Redesigning a nanobody against an Arabidopsis FAS1 domain

The target is the FAS1 domain of fasciclin-like arabinogalactan protein 16 from Arabidopsis thaliana: NSNSVLVALLDSHYTELAELVEKALLLQTLEEAVGKHNITIFAPRNDALERNLDPLFKSFLLEPRNLKSLQSLLMFHILPKRITSPQWPSLSHHHRTLSNDHLHLTVDVNTLKVDSAEIIRPDDVIRPDGIIHGIERLL

The starting binder is a nanobody of 116 residues: QLQLVESGGGLVQAGGSMRLSCAASGSISNYLVGWHRQAPGKQRELVAAIFYESTDYDDSVKGRFTISRDNTKNTVYLQMNSLKVEDTAVYYCARLQGLYDGKNYWGQGTQVTVSS

In silico complex, binder last:
């Protein structure tokens, strides 16, 4: 579906996240998820993945035996619901991710946050089946 | 600040077993957590690490030690079986993923002494 948030992610400027999603073999899983739910993707800026991520940790995650852990980390960045930035102040704080762990969505002095990460590009990509918000660091 | 508290150390006979615990004051579920040890006169060395379902072990302990985690208790464990005198050391728990805030966090350590 060319109008999907997943196609938009692959064509986006979030090239490091897109590469990790492909290496994690998650595209089919995410296609199934958008078939059942709209989604929200919290996408770290490229520097957070390219320069700021510990190279040994990145290498560890990319080992084939650790594929499931890489998948869990990436799915932690995805909610099975579509949340726009205007909705943030009225939301409950706890939201279950596709990894089944929870994220904490808050507003701190006009700054939207997911856990400790600032939303730096709210509503950066909007599609009928999902939304991408740019965040300052990996969750 | 995140606090890590190790427990479970003590004196054990060679061939015995011991379980160490590392209780965290906050969530560690999405962080790399490791057990390190430092024997007298030696440098601190990584013994075992866990991130989500992924584990890694130093060759000297493979097959004898098992790292695990209980996310509901924010606790990481090190099950040590078939202990040897060479395993005698102070064991430290650490959150090793300094990327998010630039820091590794260490516990105070717990002494493990294996007698022959």
């Amino acid at each position: 579906n060319s109008n999907s948030v997943l196609v938009a992610l692959l064509d986006s400027h979030y090239t490091e996240l897109a590469e990790l999603v492909e290496k994690a073999l998650l595209l089919q899983t995410l296609e199934e998820a958008v078939g059942k739910h709209n989604i929200t993707i919290f996408a770290p800026r490229n520097d957070a993945l390219e320069r700021n991520l510990d190279p040994l940790f990145k290498s560890f995650l990319l080992e084939p035996r650790n594929l499931k852990s890489l998948q869990s980390l990436l799915m932690f960045h995805i909610l099975p619901k579509r949340i726009t930035s205007p909705q943030w102040p009225s939301l409950s704080h706890h939201h279950r991710t596709l990894s089944n762990d929870h994220l904490h969505l808050t507003v701190d002095v006009n700054t939207l946050k997911v856990d400790s990460a600032e939303i730096i590009r709210p509503d950066d990509v909007i599609r009928p089946d999902g939304i991408i918000h740019g965040i300052e660091r990996l969750l | 600040q995140l606090q890590l508290v190790e427990s479970g150390g003590g004196l054990v006979q060679a061939g015995g077993s011991m379980r160490l615990s590392c209780a965290a004051s906050g969530s560690i579920s999405n962080y790399l957590v490791g057990w390190h040890r430092q024997a007298p006169g030696k440098q601190r060395e990584l013994v075992a690490a866990i991130f989500y379902e992924s584990t890694d072990y130093d060759d000297s302990v493979k097959g004898r030690f098992t790292i695990s985690r209980d996310n509901t208790k924010n606790t990481v464990y090190l099950q040590m079986n078939s202990l040897k005198v060479e395993d005698t050391a102070v064991y430290y728990c650490a959150r090793l993923q300094g990327l998010y805030d630039g820091k590794n966090y260490w516990g105070q350590g717990t002494q493990v002494t294996v007698s022959s």

The site is largely helical. The target offers a hydrophobic surface of Phe57, Phe60, Leu61, Leu73 and Phe76, alongside polar Arg65, Asn66, Ser69 and Ser72. Of the nanobody's three binding loops, CDR2 makes most of the starting contacts, through Phe51 to Asp56, while CDR1 contributes Asn30 and Leu32, and CDR3 contributes Tyr100. Numbering is sequential along each chain and follows no antibody scheme.

All structures and binding changes here are computed predictions, not measurements. Each mutant is built on and compared with the current lead, initially the starting nanobody.

Mutant 1 carries Y52R in CDR2, and the predicted effect is neutral. The binder's Tyr52 lies against target Ser69 and Ser72. Arginine instead hydrogen-bonds to Ser72 and forms a salt bridge with target Asp101, but these polar links may only repay the loss of the ring. Tyrosine stays.

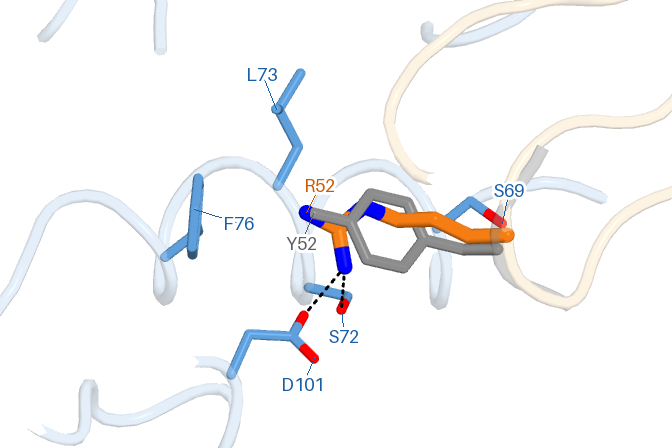
Y52R near target Ser69, Ser72 and Asp101, with the old side chain gray, the new one orange and target residues blue. Throughout, dashed lines are the polar contacts of just the one model drawn; the text follows the consensus of the predictions, so the two can differ.

Mutant 2, E53T, is expected neither to help nor to hurt. The backbone of binder Glu53 hydrogen-bonds to target Ser69, which threonine only grazes. The pose shifts and brings binder Leu32 against target Leu56 and Phe60, perhaps in compensation. The swap is not kept.

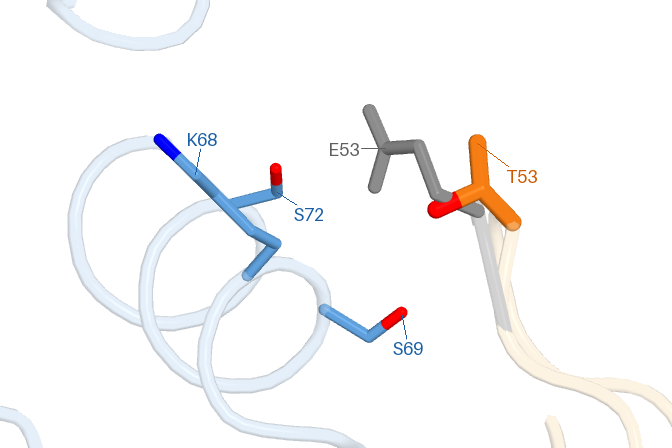
E53T beside target Lys68, Ser69 and Ser72.

Mutant 3 combines D56N in CDR2 with G98I and L99T in CDR3, and is predicted to stabilize the complex greatly. Binder residue 56 stays against target Phe60 but trades a salt bridge with Arg65 for a hydrogen bond to Glu63. Where glycine had no steady contact, binder Ile98 meets target Asn52 and Arg137. Binder Thr99, replacing a barely engaged leucine, rests on target Asp54 and bonds backbone to backbone with Asn52. Closer engagement of CDR3 is a plausible cause, although no single swap can take the credit. This becomes the current lead.

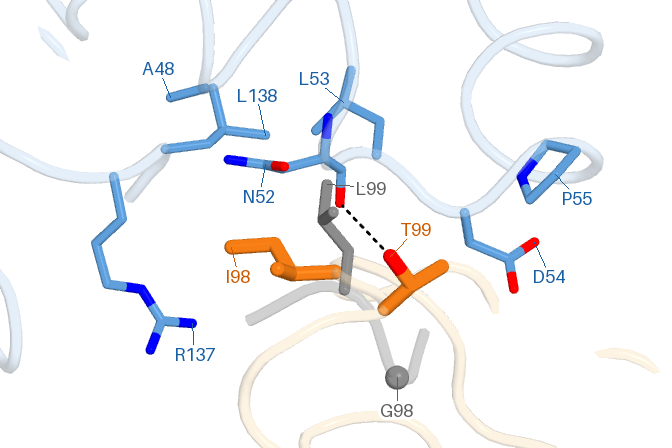
G98I and L99T with target Asn52, Asp54 and Arg137.

Mutant 4 introduces Y100R in CDR3, with a slightly positive predicted effect. Tyrosine simply leans on target Asn52. Arginine keeps that contact, reaches target Pro55 and hydrogen-bonds to the backbone of Arg51, while its own backbone pairs with that of Asn52. A flexible hydrogen-bond donor seems to suit this stretch of main chain, and the swap is kept.

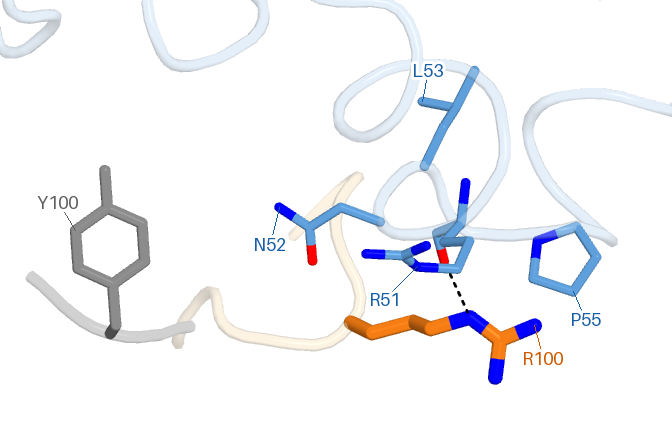
Y100R near target Arg51, Asn52 and Pro55, with the old binder laid onto the new pose.

Mutant 5 pairs N30R in CDR1 with Q97R in CDR3 and is expected to help slightly. Binder Arg30 lies on target Phe76, as asparagine did. Binder Gln97 had no steady partner, whereas Arg97 forms a salt bridge with target Asp54. That charge pairing may explain the gain, but the swaps arrive together, and both join the current lead.

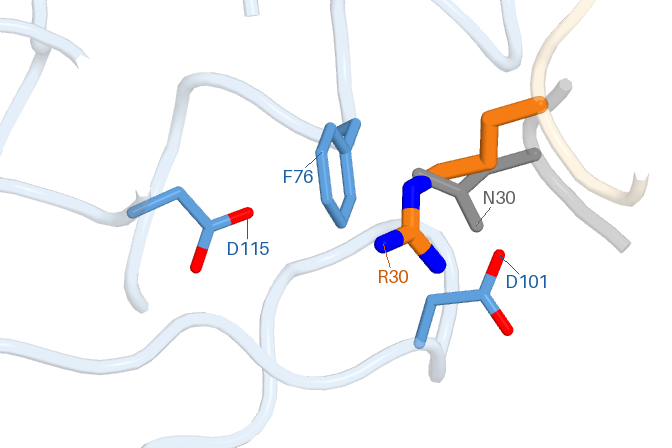
N30R with target Phe76, Asp101 and Asp115.

Mutant 6 changes CDR3 through R97H, I98W and R100L, and is predicted to destabilize the complex severely. Histidine loses the salt bridge to target Asp54, and leucine loses the hydrogen bond to the backbone of target Arg51. Tryptophan spreads over target Leu53, Phe57 and Leu138 without rescuing the design. Lost polar links, excess bulk or both could be responsible, and all three swaps are dropped.

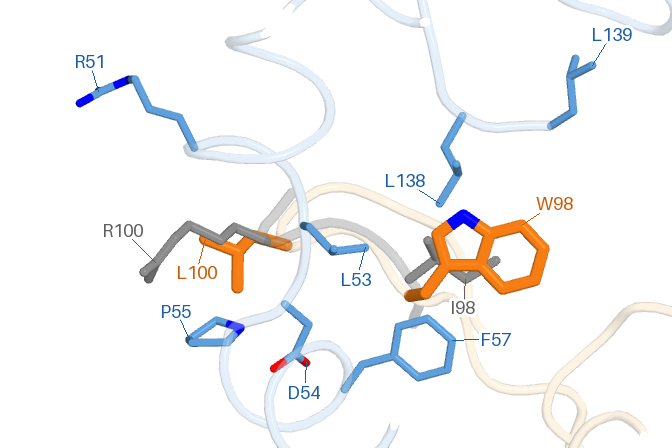
I98W and R100L among target Arg51, Asp54, Pro55, Phe57 and Leu138.

Mutant 7 places A49I, F51V and Y52V in CDR2. The predicted effect is strongly negative. Binder Phe51 spans target Phe57, Phe60, Leu61 and Leu73, of which valine reaches only Phe60. Binder Val52 loses touch with target Ser72, while Ile49 settles against target Phe60. Uncovering the hydrophobic patch is a likely cost, though the swaps are not tested separately. None is kept.

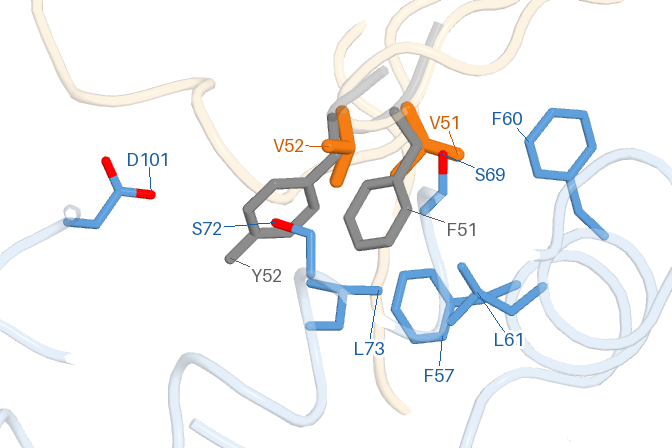
F51V and Y52V facing target Phe57, Phe60, Leu61, Ser72 and Leu73.

Mutant 8, T99S, is expected to hurt. Both threonine and serine only brush target Asn52, Leu53 and Asp54 here, so the local contacts do not explain the result. Elsewhere, binder Leu32 comes away from target Phe57 and Phe60, which suggests that the branched threonine may help hold the loops in position. Threonine stays.

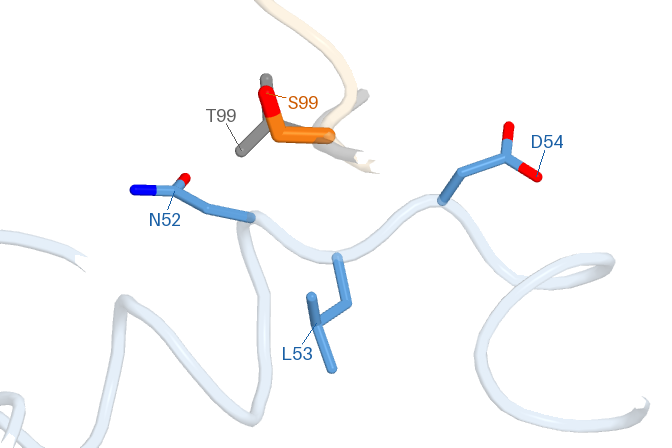
T99S next to target Asn52, Leu53 and Asp54.

Mutant 9 makes the swap F51M, and predicted stability is about the same. Methionine covers target Phe57, Phe60, Leu61 and Leu73 as phenylalanine does, and preserves the backbone hydrogen bond to target Ser69. Set beside the valine of mutant 7, this suggests that hydrophobic reach matters more than an aromatic ring. The current lead retains Phe51.

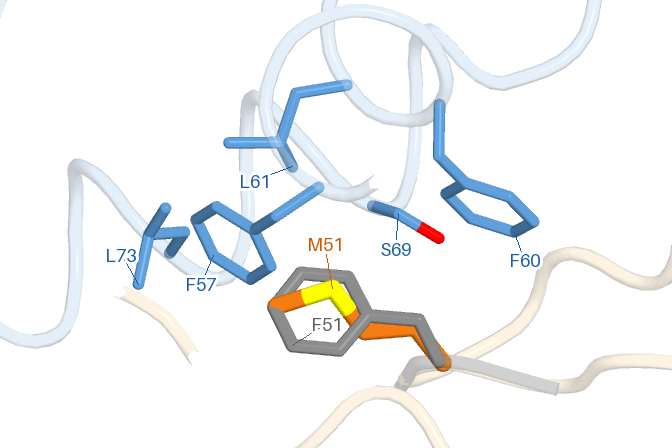
F51M against target Phe57, Phe60, Leu61 and Leu73.

For mutant 10, I98R, the predicted effect is neutral. Like isoleucine, arginine touches target Phe57 and pairs its backbone with that of Asp54. It adds hydrogen bonds to the backbone of target Leu138 and Leu139, whose value may be offset by the cost of taking a charged group out of water. The swap is set aside.

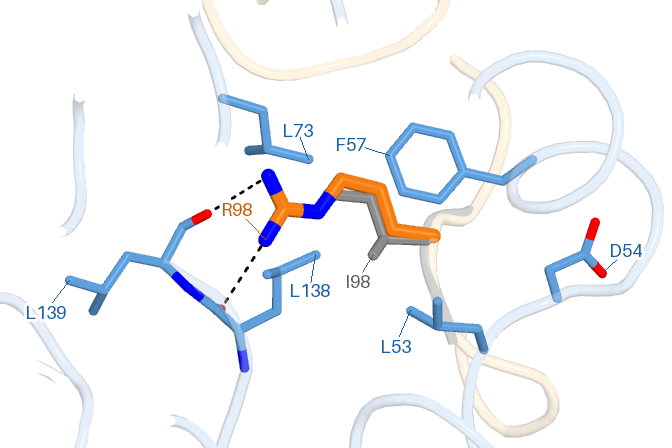
I98R with target Asp54, Phe57, Leu138 and Leu139.

Mutant 11 puts the opposite charge there, I98D, and is expected to make little difference. Aspartate gives up isoleucine's contacts for a salt bridge with target Arg137, while binder Arg97 loses its bridge to target Asp54. The loop apparently finds alternative partners on this chemically mixed surface. Isoleucine remains.

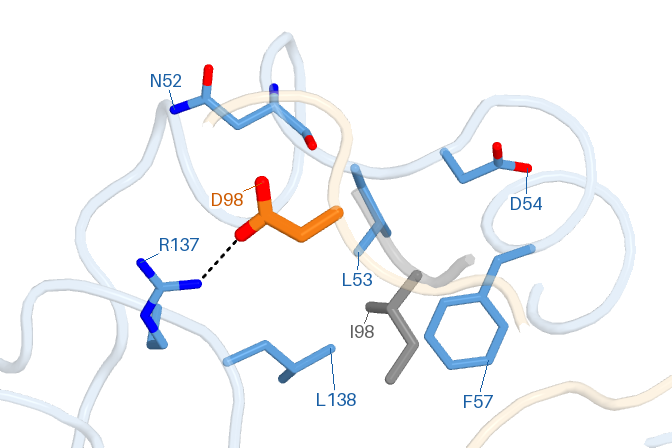
I98D near target Asp54, Phe57 and Arg137.

Mutant 12, the reversion R30N, leaves predicted stability essentially unchanged. Either side chain rests on target Phe76. This points to Q97R as the likelier source of the small gain in mutant 5, although mutant 11 shows that its salt bridge can be traded away. The current lead keeps Arg30.

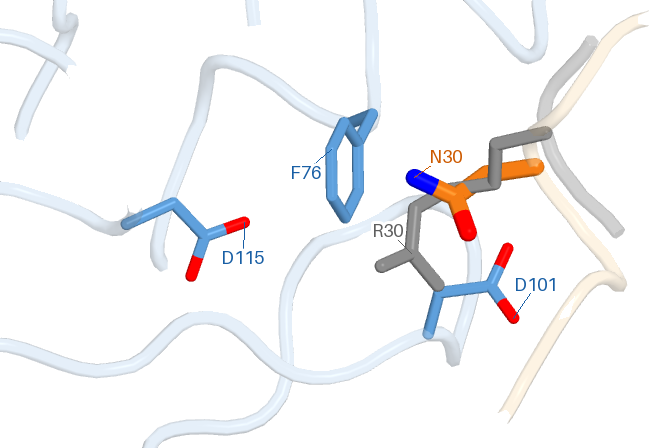
R30N beside target Phe76, Asp101 and Asp115.

Mutant 13, S54G in CDR2, is predicted to stabilize the complex. Serine touches target Phe60 and Asn66 and hydrogen-bonds to Ser69 through both side chain and backbone. Glycine retains only the backbone bond, but binder Ala49 now meets target Phe60, and binder Ser29 and Tyr52 gain hydrogen bonds to target Asp101 and Ser99, respectively. Glycine's small size and backbone freedom may let its neighbors seat better. This is the new current lead.

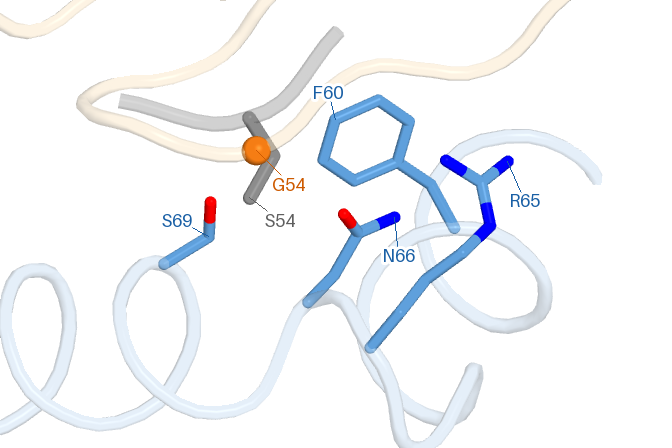
S54G with target Phe60, Asn66 and Ser69.

Mutant 14 is the reversion N56D, which is expected neither to help nor to hurt. Asparagine hydrogen-bonds to target Arg65 and Asn66, aspartate forms a salt bridge with Arg65, and both lie on target Phe60. Their equivalence suggests that the large gain in mutant 3 came mainly from the CDR3 pair. Asparagine is retained.

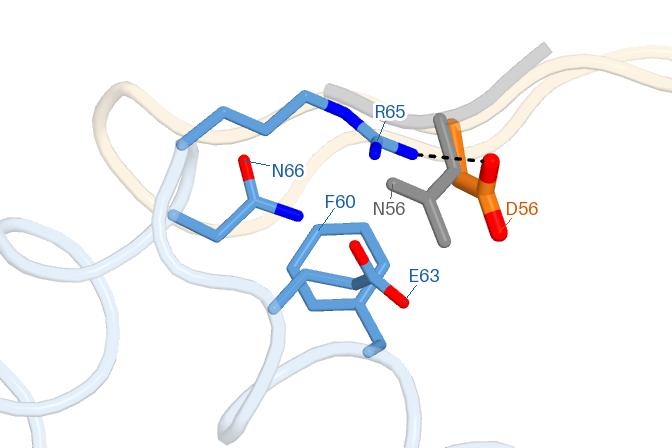
N56D facing target Phe60, Arg65 and Asn66.

With R100Q, mutant 15 shows no appreciable predicted effect. Glutamine reproduces arginine's hydrogen bonds to the backbone of target Arg51 and Asn52 and still touches Pro55. A positive charge therefore seems unnecessary when a long polar side chain can make the same links. The current lead is unchanged.

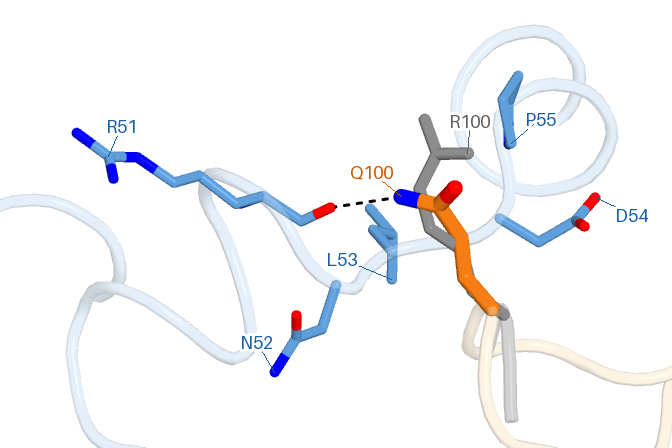
R100Q alongside target Arg51, Asn52 and Pro55.

Mutant 16 combines R30N and Y52M, and the predicted effect is negative. In the current lead, binder Arg30 lies on target Phe76 and forms a salt bridge with Asp115; asparagine exchanges these for a hydrogen bond to target Asp101. Methionine touches target Ser72 and Leu73 but lacks tyrosine's hydrogen bonds to target Ser99 and Asp101. The earlier neutral R30N casts suspicion on methionine, but arginine has since acquired new partners, so either swap may contribute. Both are discarded.

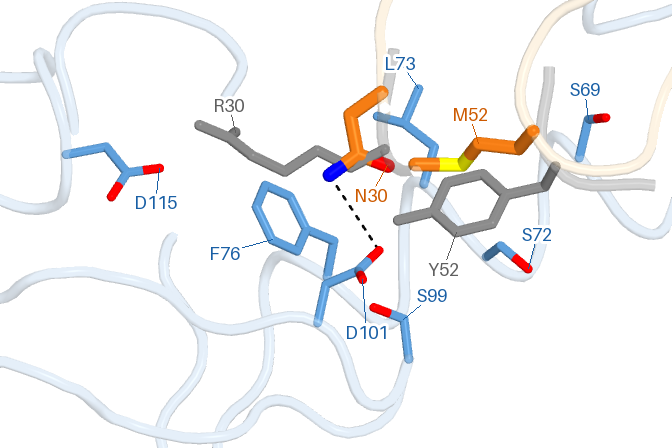
Y52M and R30N among target Ser72, Phe76, Ser99, Asp101 and Asp115.

Mutant 17, N56A, is predicted to leave the complex about as stable as before. Alanine still touches target Phe60 but forfeits the hydrogen bonds to Arg65 and Asn66. Those bonds probably add little, as is common where water can serve equally well. The swap is not adopted.

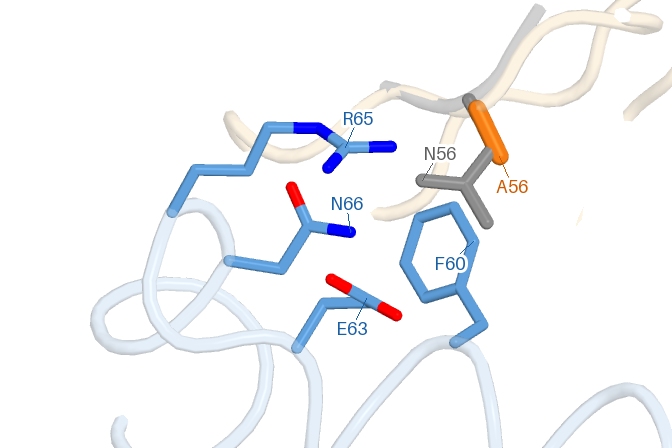
N56A near target Phe60, Arg65 and Asn66.

Mutant 18 enlarges the same residue with N56Y, and the predicted effect is neutral. Tyrosine also keeps the contact with target Phe60 and loses asparagine's hydrogen bonds. Small, large, neutral and acidic side chains thus all appear acceptable here, and asparagine stays.

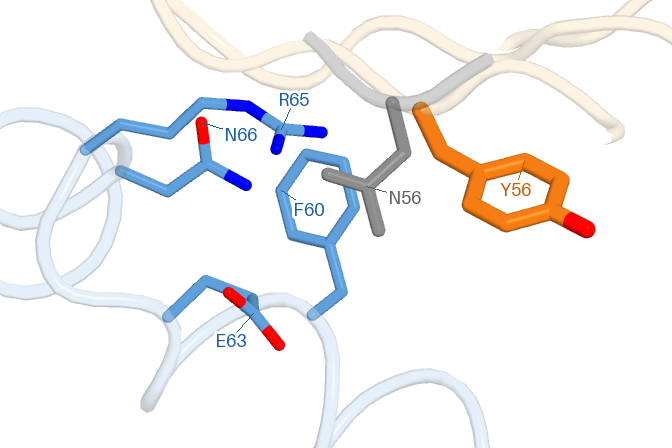
N56Y with target Phe60, Glu63, Arg65 and Asn66.

Mutant 19 brings L32F to CDR1 and is expected to help slightly. Leucine lies against target Phe57 and Phe60, and phenylalanine keeps both while extending to target Leu56. The larger ring plausibly covers more of this hydrophobic surface, and the swap is kept.

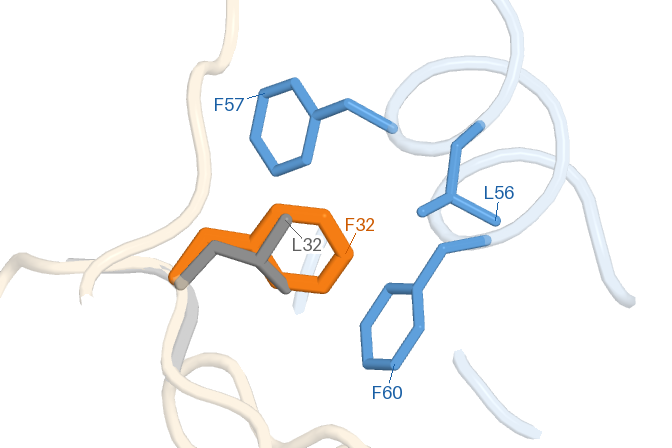
L32F against target Leu56, Phe57 and Phe60.

Mutant 19 is the best design overall. It carries N30R, L32F, S54G, D56N, Q97R, G98I, L99T and Y100R, and its complex, modelled with confidence, is predicted to be far more stable than the starting one.

Its sequence is: QLQLVESGGGLVQAGGSMRLSCAASGSISRYFVGWHRQAPGKQRELVAAIFYEGTNYDDSVKGRFTISRDNTKNTVYLQMNSLKVEDTAVYYCARLRITRDGKNYWGQGTQVTVSS

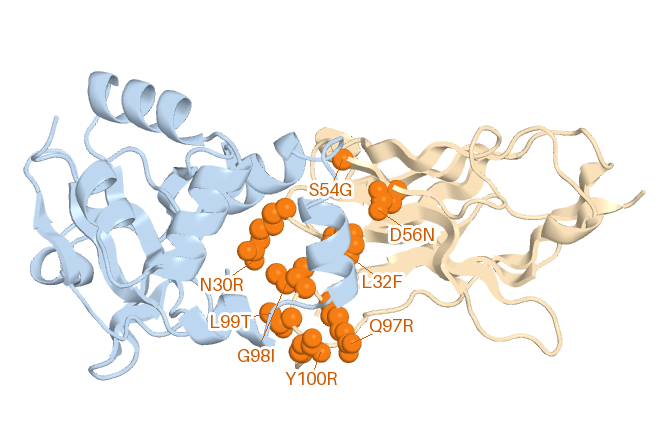
The final complex, with the target pale blue, the binder pale orange and side chains that differ from the start as orange spheres.

Against this target, the predictions favor a binder that covers the hydrophobic patch of Leu56, Phe57, Phe60, Leu61 and Leu73 with large nonpolar side chains: phenylalanine at binder position 32, and phenylalanine or methionine at 51. Beside the patch, they favor glycine at binder position 54, bonded through its backbone to target Ser69, and a hydrogen-bonding residue such as tyrosine at 52, facing target Ser99 and Asp101. Binder Arg30 rests on target Phe76, though its advantage over asparagine is uncertain.

They also favor a CDR3 that follows the target backbone from Arg51 to Pro55, with binder Arg97 opposite target Asp54, threonine at 99, and arginine or glutamine at 100. Binder positions 56 and 98 accept varied chemistry, and a new salt bridge there brings no predicted gain by itself. The changes to avoid are serine at 99 and the combinations that shrink both CDR2 aromatics, strip the polar links from 30 and 52, or put tryptophan at 98 while removing the arginines at 97 and 100.